# Covering an aromatic surface edged with charge: a minibinder on an ArsR-type domain

The target is an HTH arsR-type domain-containing protein from Candidatus Pacearchaeota; domains of this family are typically DNA-binding regulators of transcription. The site chosen on it poses a mixed chemical problem. Aromatic and aliphatic side chains offer a greasy surface that needs covering, while acidic and basic residues around them call for partners of opposite charge. A binder has to satisfy both demands with the same few helices.

Target sequence: MKNDNEMNKSLFLEQLGDTPQLRVLDFLIDNHFFDFPITAIAKGSFVSYNSLRKFFPSMINSGVVAITRRIGKSDYYRLNINHLFVKNLMRLDWSLALSGGKNNSTDEIPVLA

Starting minibinder sequence: MSKAYEIKLRVIAEKIRRRYKKSSPEDRKIIIKNIKEDIDFYETDGDDFSPEYIEMLKEFLKEVKQ

Computed backbone of the complex, before any changes:
Amino acid sequence: MKNDNEMNKSLFLEQLGDTPQLRVLDFLIDNHFFDFPITAIAKGSFVSYNSLRKFFPSMINSGVVAITRRIGKSDYYRLNINHLFVKNLMRLDWSLALSGGKNNSTDEIPVLA
Amino acid sequence: MSKAYEIKLRVIAEKIRRRYKKSSPEDRKIIIKNIKEDIDFYETDGDDFSPEYIEMLKEFLKEVKQ
Repeated sequence: MKNDNEMNKSLFLEQLGDTPQLRVLDFLIDNHFFDFPITAIAKGSFVSYNSLRKFFPSMINSGVVAITRRIGKSDYYRLNINHLFVKNLMRLDWSLALSGGKNNSTDEIPVLA
Repeated sequence: MSKAYEIKLRVIAEKIRRRYKKSSPEDRKIIIKNIKEDIDFYETDGDDFSPEYIEMLKEFLKEVKQ
């Protein structure tokens, strides 16, 4: 059975495309108040660890993702909301939620006359 | 306000509360800092899409700061 945390996260992906990079961004936007080790990011974004390791360094280097702290041997990461690109992505994510309810009424089914 | 927007606000508020309650003092400080950064961002950059979101975040800060 699916839990509520996995429902409807794909609106962002439906509009922008379903790629590993966008899956990670979608997860980090939804959870930007928290930080995570890389393994939790892979798990939460439904991206394989191998795939994530290929592009995650570039997200760190560009400043889209920031290291927040180290706990034991693990670095923790979060979305950098001070980055202009991130600010615009979060704004786009909110606009999907704002517009998602305008089609709530009216079923129009084609009928042969 | 759209129903999808209301649901998103409720989901976010619940997620923040649950994570905050289970968090260490160090993690709680990080969550508070991140919430304040969001409020500053939306208030400074004039994000017209999120007045209810900002209000929800401010209410959470009142609940836990004192």

On the target, Trp94, Ala97 and Leu98 lie on a helix, and Phe33, Phe34 and Phe36 sit in a loop. Asp30, Asp93, Arg69, Arg78 and Arg91 supply the charge. The 66-residue binder meets them with three helices and the loops between. Its helix 1 runs Tyr5, Lys8, Leu9 and Ile12 past Trp94, helix 2 brings Asn34, Ile35 and Asp38 to Phe33, and helix 3 adds Tyr53 and Leu57.

Structures and outcomes alike are computed, not measured: each effect comes from comparing how favorably a model rates the predicted interfaces. Whether any of these designs really binds is unknown. Each variant below is compared with the template, the best design so far.

## 1. Lysine 8 to phenylalanine, tyrosine 53 to alanine

This variant pairs lysine 8 to phenylalanine with tyrosine 53 to alanine, and it is predicted to be severely damaging. The template stays as it is. There, binder Lys8 forms a salt bridge with target Asp93 and lies along Trp94 and Ala97, while Tyr53 covers Phe33 and Trp94. The variant yields no binding arrangement reliable enough to show what the new residues touch. A likely factor is that phenylalanine cannot answer the charge of Asp93, but the loss of Tyr53 cannot be separated from it.

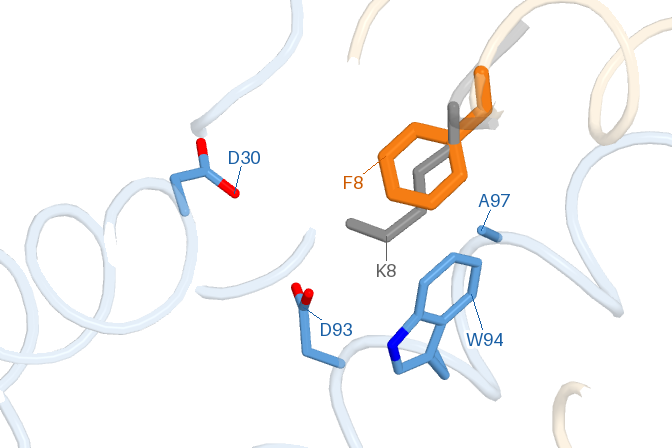
Lysine 8 to phenylalanine, laid onto the earlier design's pose, with the old side chain in gray, the new one in orange and target residues Asp30, Asp93, Trp94 and Ala97 in blue. These views use one predicted model apiece and draw its polar contacts as dashes; a bond that most other predictions lack is treated as absent in the text.

## 2. Tyrosine 5 to tryptophan, glutamate 37 to isoleucine

Here tyrosine 5 becomes tryptophan and glutamate 37 becomes isoleucine; the pair is predicted to be tolerated, with no real change in affinity, so the template is kept. On helix 1, Trp5 still covers target Trp94 and Leu98, as Tyr5 did. On helix 2, Glu37 gives up its salt bridge with target Arg78, and Ile37 only grazes Ile81. Binder Leu9 and Ile12 also lose their contact with Trp94. One large aromatic probably stands in well for another at position 5, though the contacts do not show why the other losses cost so little.

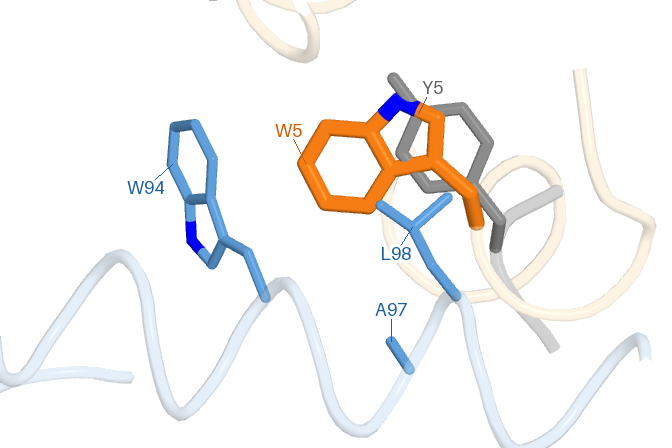
Tyrosine 5 to tryptophan beside target residues Trp94, Ala97 and Leu98.

## 3. Glutamate 37 to aspartate, serine 50 to alanine

With glutamate 37 to aspartate and serine 50 to alanine, predicted affinity stays about level, and the template does not change. Asp37 keeps the negative charge but loses the salt bridge with target Arg78, perhaps because its side chain is shorter. In the loop before helix 3, Ala50 rests against target Trp94, which Ser50 only brushed. Elsewhere, binder Lys8 gains a salt bridge with Asp30 and Asp45 loses one with Lys87. These gains and losses may offset one another.

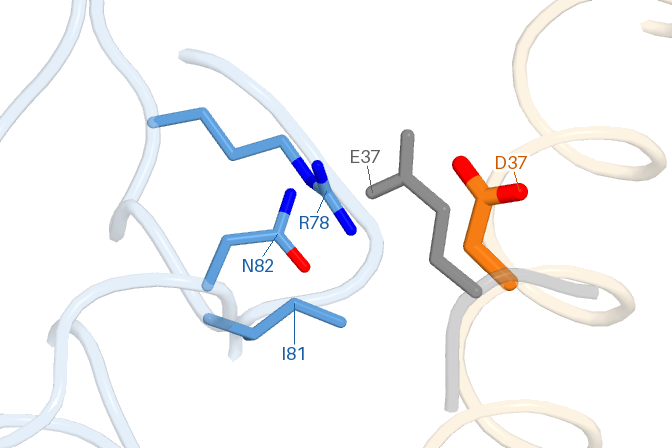
Glutamate 37 to aspartate, with target residues Arg78, Ile81 and Asn82.

## 4. Lysine 3 to asparagine, tyrosine 5 to leucine

Lysine 3 to asparagine and tyrosine 5 to leucine are together predicted to be tolerated; affinity neither rises nor falls appreciably, and the template remains. Lys3, at the start of helix 1, has only a glancing contact with target Asn104, and Asn3 has no lasting one. Leu5 keeps Tyr5's hold on Trp94 and Leu98, plausibly because it too is sizeable and nonpolar. The binder does lose Ser2's hydrogen bond to the backbone of Ala97 and Phe49's contact with Leu98, without a visible penalty.

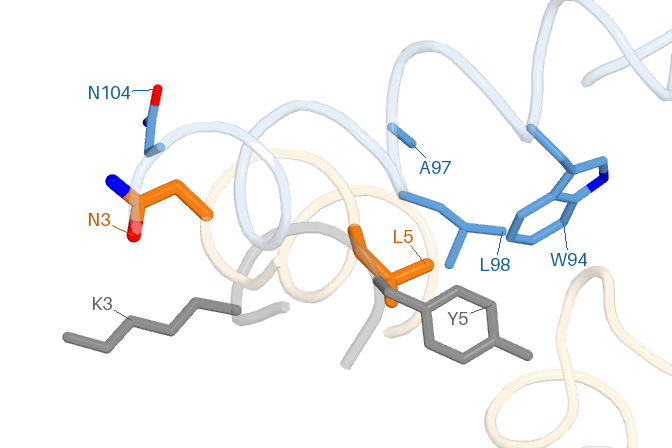
Tyrosine 5 to leucine and lysine 3 to asparagine, near target residues Trp94, Ala97, Leu98 and Asn104.

## 5. Valine 11 to lysine, aspartate 38 to glutamate

The replacements valine 11 to lysine and aspartate 38 to glutamate are predicted to improve binding, and this variant becomes the template. Position 11, on helix 1, has no steady contact with the target before or after. On helix 2, Asp38 hydrogen-bonds to target His32 and touches Phe33. Glu38 keeps both interactions and also lies against His32 and Ile81. Its longer side chain may account for the wider contact, but the share owed to Lys11 is unresolved.

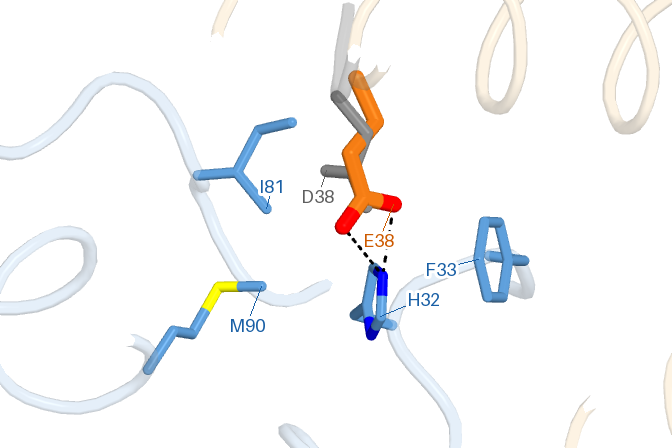
Aspartate 38 to glutamate among target residues His32, Phe33, Ile81 and Met90.

## 6. Arginine 19 to alanine, aspartate 47 to glutamate

Changing arginine 19 to alanine and aspartate 47 to glutamate is predicted to impair binding, so both are dropped. Arg19, on helix 1, lies over target Phe34; Ala19 still touches that ring, but with far less side chain to cover it, which may explain the fall. In the loop, Glu47 preserves Asp47's salt bridge with Arg91. The listed partners are unchanged, so the contacts alone do not settle the cause.

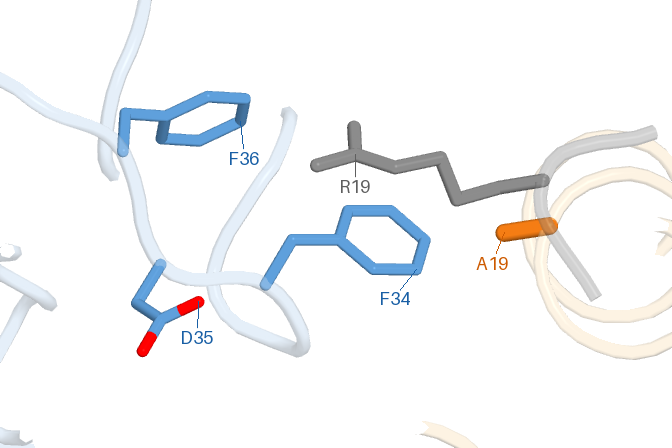
Arginine 19 to alanine, facing target residues Phe34, Asp35 and Phe36.

## 7. Tyrosine 5 to alanine, aspartate 45 to asparagine

Tyrosine 5 to alanine, joined with aspartate 45 to asparagine, leaves predicted affinity nearly unchanged, and the template holds. In it, Tyr5 reaches target Trp94, Ala97 and Leu98; Ala5 retains only Leu98. Asp45, near the end of helix 2, forms a salt bridge with target Arg91, whereas uncharged Asn45 makes no steady contact. The model tolerates both losses at once, and the contacts do not explain why.

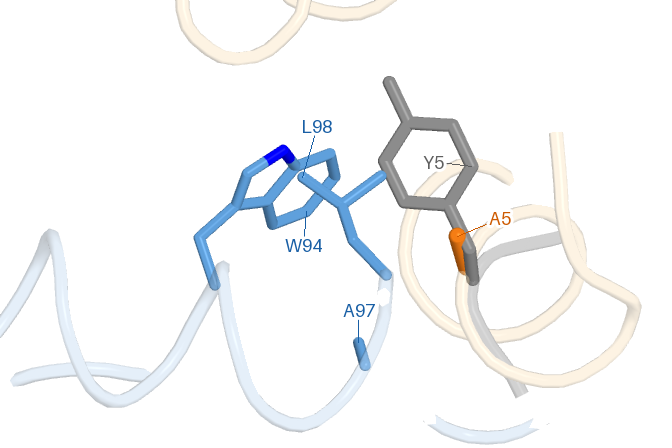
Tyrosine 5 to alanine, with target residues Trp94, Ala97 and Leu98.

## 8. Isoleucine 31 to leucine, leucine 57 to aspartate

The combination of isoleucine 31 to leucine and leucine 57 to aspartate is predicted to be damaging, and the template is retained. On helix 2, Leu31 covers target Phe34 just as Ile31 did. On helix 3, Asp57 remains against Phe33, where Leu57 had been. Placing a negative charge beside a nonpolar ring is the likelier source of trouble, although the two replacements were not tested apart.

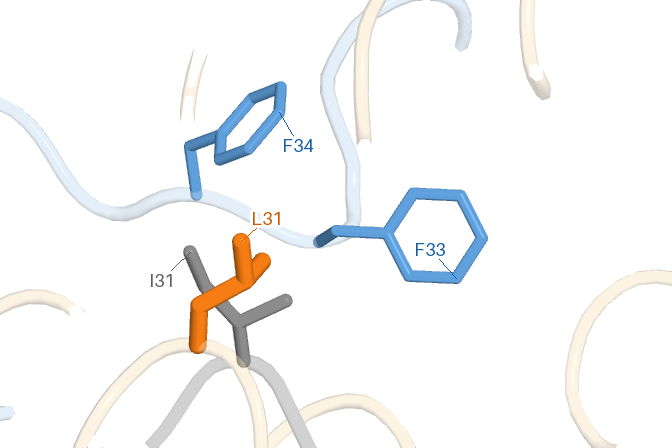
Isoleucine 31 to leucine, next to target residues Phe33 and Phe34.

## 9. Leucine 9 to aspartate, serine 50 to lysine

Predicted affinity falls when leucine 9 becomes aspartate and serine 50 becomes lysine; neither is carried forward. Leu9, on helix 1, rests on target Trp94, while Asp9 scarcely meets it. Lys50 does gain contact with Trp94, but Ser2 loses its hydrogen bond to the backbone of Ala97. Swapping a greasy side chain for a charged one against Trp94 probably contributes to the decline.

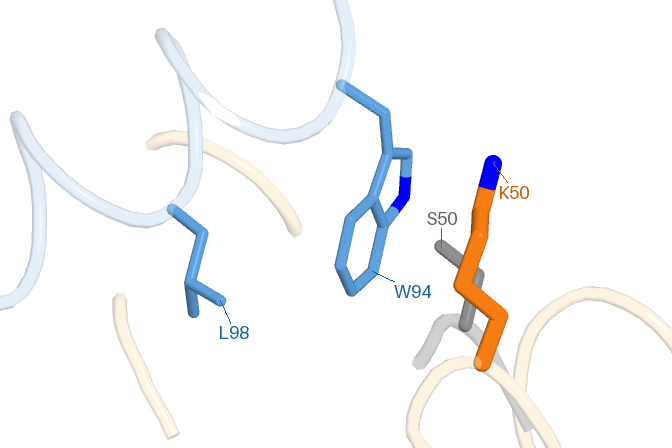
Serine 50 to lysine, close to target residues Trp94 and Leu98.

## 10. Alanine 4 to isoleucine, isoleucine 16 to lysine

Alanine 4 to isoleucine and isoleucine 16 to lysine are jointly predicted to be severely damaging, and the template stands. Both positions are on helix 1: Ala4 sits against target Ala97, and Ile16 covers Phe33. The model finds no dependable placement for this variant, so its new contacts cannot be described. A lysine charge suits nonpolar Phe33 poorly, which may be part of the reason; the added bulk at position 4 could matter too.

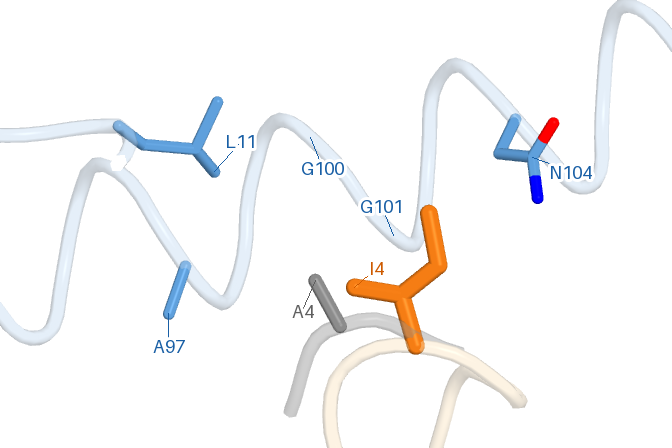
Alanine 4 to isoleucine, with target residues Leu11, Ala97, Gly100, Gly101 and Asn104.

## 11. Alanine 4 to leucine, leucine 9 to isoleucine

Alanine 4 to leucine and leucine 9 to isoleucine are predicted to be tolerated together, with no advantage that would displace the template. Leu4 makes only light contact with the target's Leu11 and Ala97, the latter having been Ala4's neighbor. Ile9 covers target Trp94 as Leu9 did, presumably because both are nonpolar and similar in size. Binder Glu37 loses its salt bridge with Arg78, again with no clear cost.

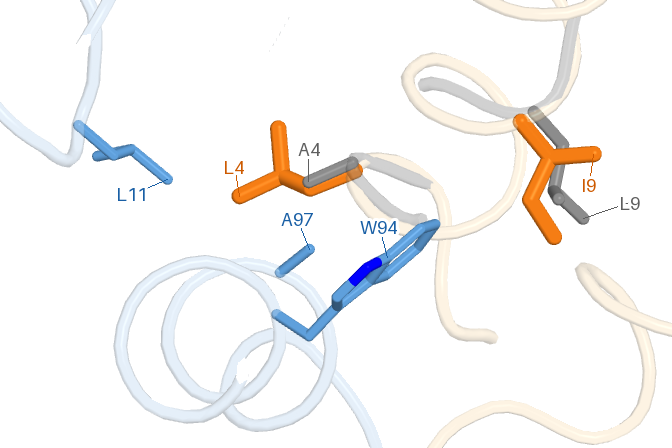
Alanine 4 to leucine and leucine 9 to isoleucine, near target residues Leu11, Trp94 and Ala97.

## 12. Lysine 8 to tryptophan, glutamate 38 to arginine

Lysine 8 to tryptophan with glutamate 38 to arginine is predicted to impair binding severely, so the template is unchanged. It relies on Lys8 for the salt bridge with target Asp93 and on Glu38 for a hydrogen bond to His32 and contact with Phe33 and Ile81. No trustworthy arrangement emerges for the variant, leaving the new contacts unknown. Tryptophan cannot replace lysine's positive charge opposite Asp93, a plausible contributor, but Arg38 may share the blame.

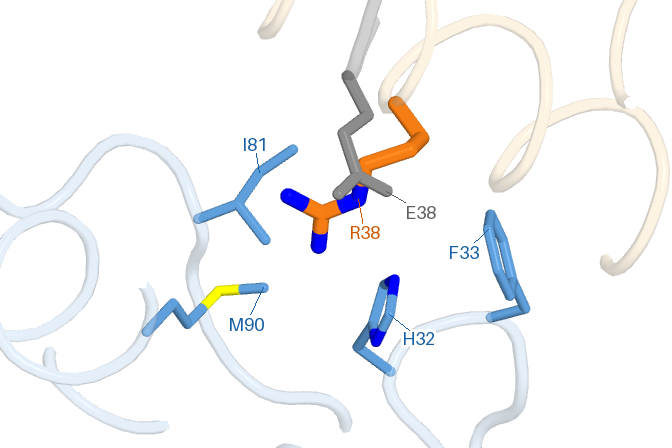
Glutamate 38 to arginine, with target residues His32, Phe33, Ile81 and Met90.

## 13. Isoleucine 35 to leucine, phenylalanine 49 to tyrosine

Isoleucine 35 to leucine and phenylalanine 49 to tyrosine are predicted to be damaging as a pair, and the template is kept. On helix 2, Leu35 still covers target Phe33. In the loop, Tyr49 stays against Arg91 and Trp94 but loses Phe49's contact with Leu98. Both replacements are conservative, and the modest change in contacts does not fully explain the result.

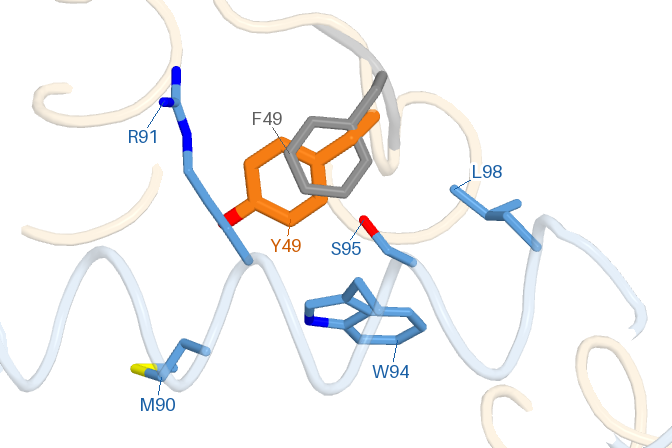
Phenylalanine 49 to tyrosine, among target residues Met90, Arg91, Trp94, Ser95 and Leu98.

## 14. Aspartate 27 to threonine, isoleucine 30 to methionine

Aspartate 27 to threonine and isoleucine 30 to methionine are together predicted to be advantageous, and the variant becomes the template. Both lie on helix 2. Asp27's salt bridge with target Arg69 gives way to a hydrogen bond from Thr27 to the same residue. Met30 keeps Ile30's contact with Arg69 and adds Asp35, while binder Arg19 gains contact with Phe36. Methionine's longer side chain may help broaden the contact, but the two effects are not isolated.

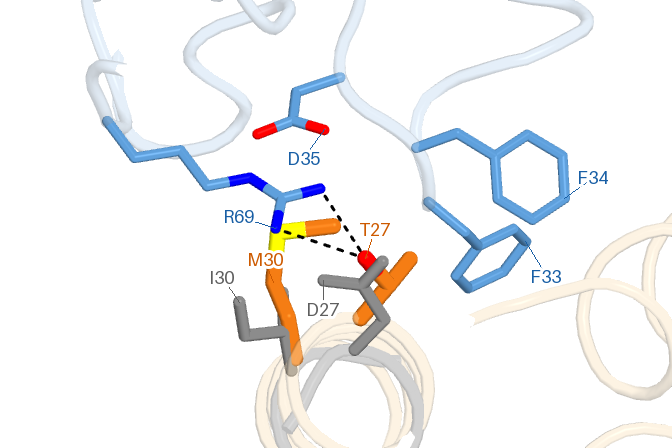
Isoleucine 30 to methionine and aspartate 27 to threonine, facing target residues Phe33, Phe34, Asp35 and Arg69.

## 15. Phenylalanine 49 to glutamine, serine 50 to threonine

Predicted affinity rises with phenylalanine 49 to glutamine and serine 50 to threonine, and both replacements enter the template. Phe49 lies against target Arg91 and Trp94; Gln49 leaves them and touches Leu98 instead. Next to it, Ser50 only skims Trp94, whereas Thr50 rests on both Trp94 and Leu98. Threonine's extra methyl group may supply some of this nonpolar contact, though the gain belongs to the pair.

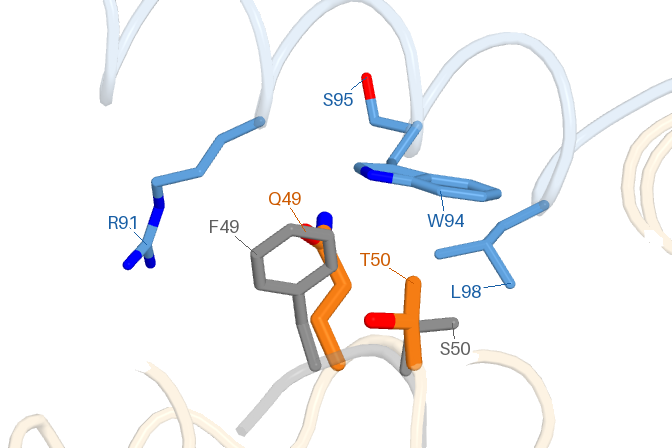
Phenylalanine 49 to glutamine and serine 50 to threonine, by target residues Arg91, Trp94, Ser95 and Leu98.

## 16. Serine 2 to threonine, aspartate 48 to proline

Serine 2 to threonine and aspartate 48 to proline are predicted to be tolerated, with affinity about the same, so the template does not move. Thr2 preserves Ser2's hydrogen bond to the backbone of target Ala97, as its hydroxyl group allows, and adds contact with Gly100. Position 48, in the loop after helix 2, has no steady target contact with either residue.

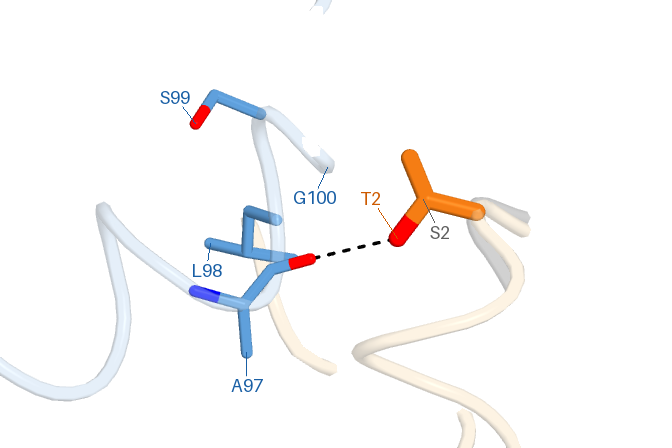
Serine 2 to threonine, near target residues Ala97, Leu98, Ser99 and Gly100.

## 17. Lysine 15 to leucine, isoleucine 35 to valine

Lysine 15 to leucine, combined with isoleucine 35 to valine, is predicted to impair binding, and the template is left intact. Lys15, on helix 1, hydrogen-bonds to target Asn31 and covers Phe34. Leu15 keeps only the Phe34 contact, since its side chain cannot hydrogen-bond, and that loss may weigh on the result. Val35 still touches Phe33, but Tyr53 no longer does, so the fault cannot be pinned on one replacement.

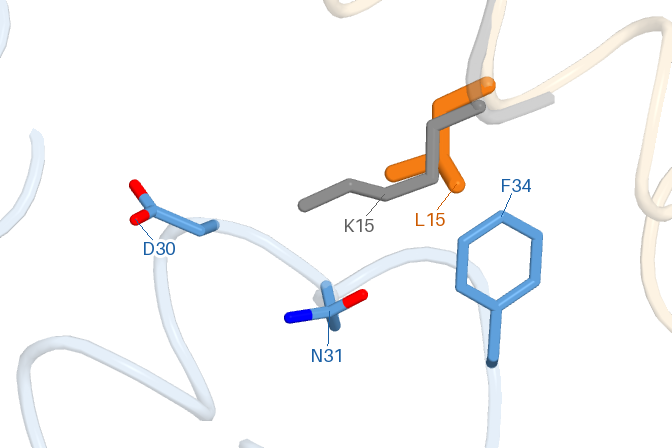
Lysine 15 to leucine, beside target residues Asp30, Asn31 and Phe34.

## The best design

The overall best is the variant from trial 15. It carries Lys11, Thr27, Met30, Glu38, Gln49 and Thr50, and its predicted affinity is far higher than that of the starting design.

Final binder sequence: MSKAYEIKLRKIAEKIRRRYKKSSPETRKMIIKNIKEEIDFYETDGDDQTPEYIEMLKEFLKEVKQ

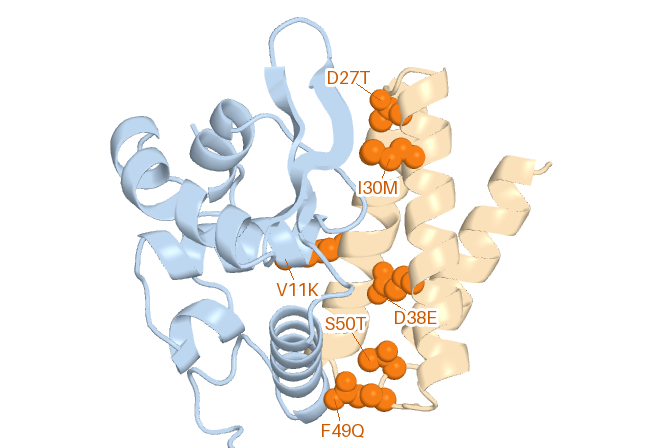
The whole final complex, with the target in pale blue, the binder in pale orange and the side chains that differ from the start as orange spheres.

## What this target wants from a binder

The predictions favor a greasy core with polar partners at its rim. Against target Trp94, position 9 suits leucine or isoleucine; aspartate there appears in a weakened variant. Around Phe33, nonpolar side chains at 16, 35 and 57 are the safer choice. Charge at 16 or 57 accompanies losses, and even leucine or valine at 35 occurs only in weaker variants, always with a second replacement.

Position 8 favors lysine, which can pair with Asp93: both aromatic replacements there belong to variants with no reliable pose. Lysine at 15 and arginine at 19 also look worth keeping, for Asn31 and the Phe34 surface. At 38, glutamate serves His32 and its neighbors well, while arginine is best avoided. Threonine at 27 with methionine at 30, and glutamine at 49 with threonine at 50, are favored as pairs, not as proven single improvements.

Other positions are forgiving. Position 5 accepts tryptophan, leucine or alanine, and position 37 accepts isoleucine or aspartate despite the lost salt bridge with Arg78. A visible contact is therefore not always one the predicted affinity depends on. The safest course is to protect the nonpolar cover over Trp94 and Phe33, keep lysine opposite Asp93, and vary the forgiving positions first.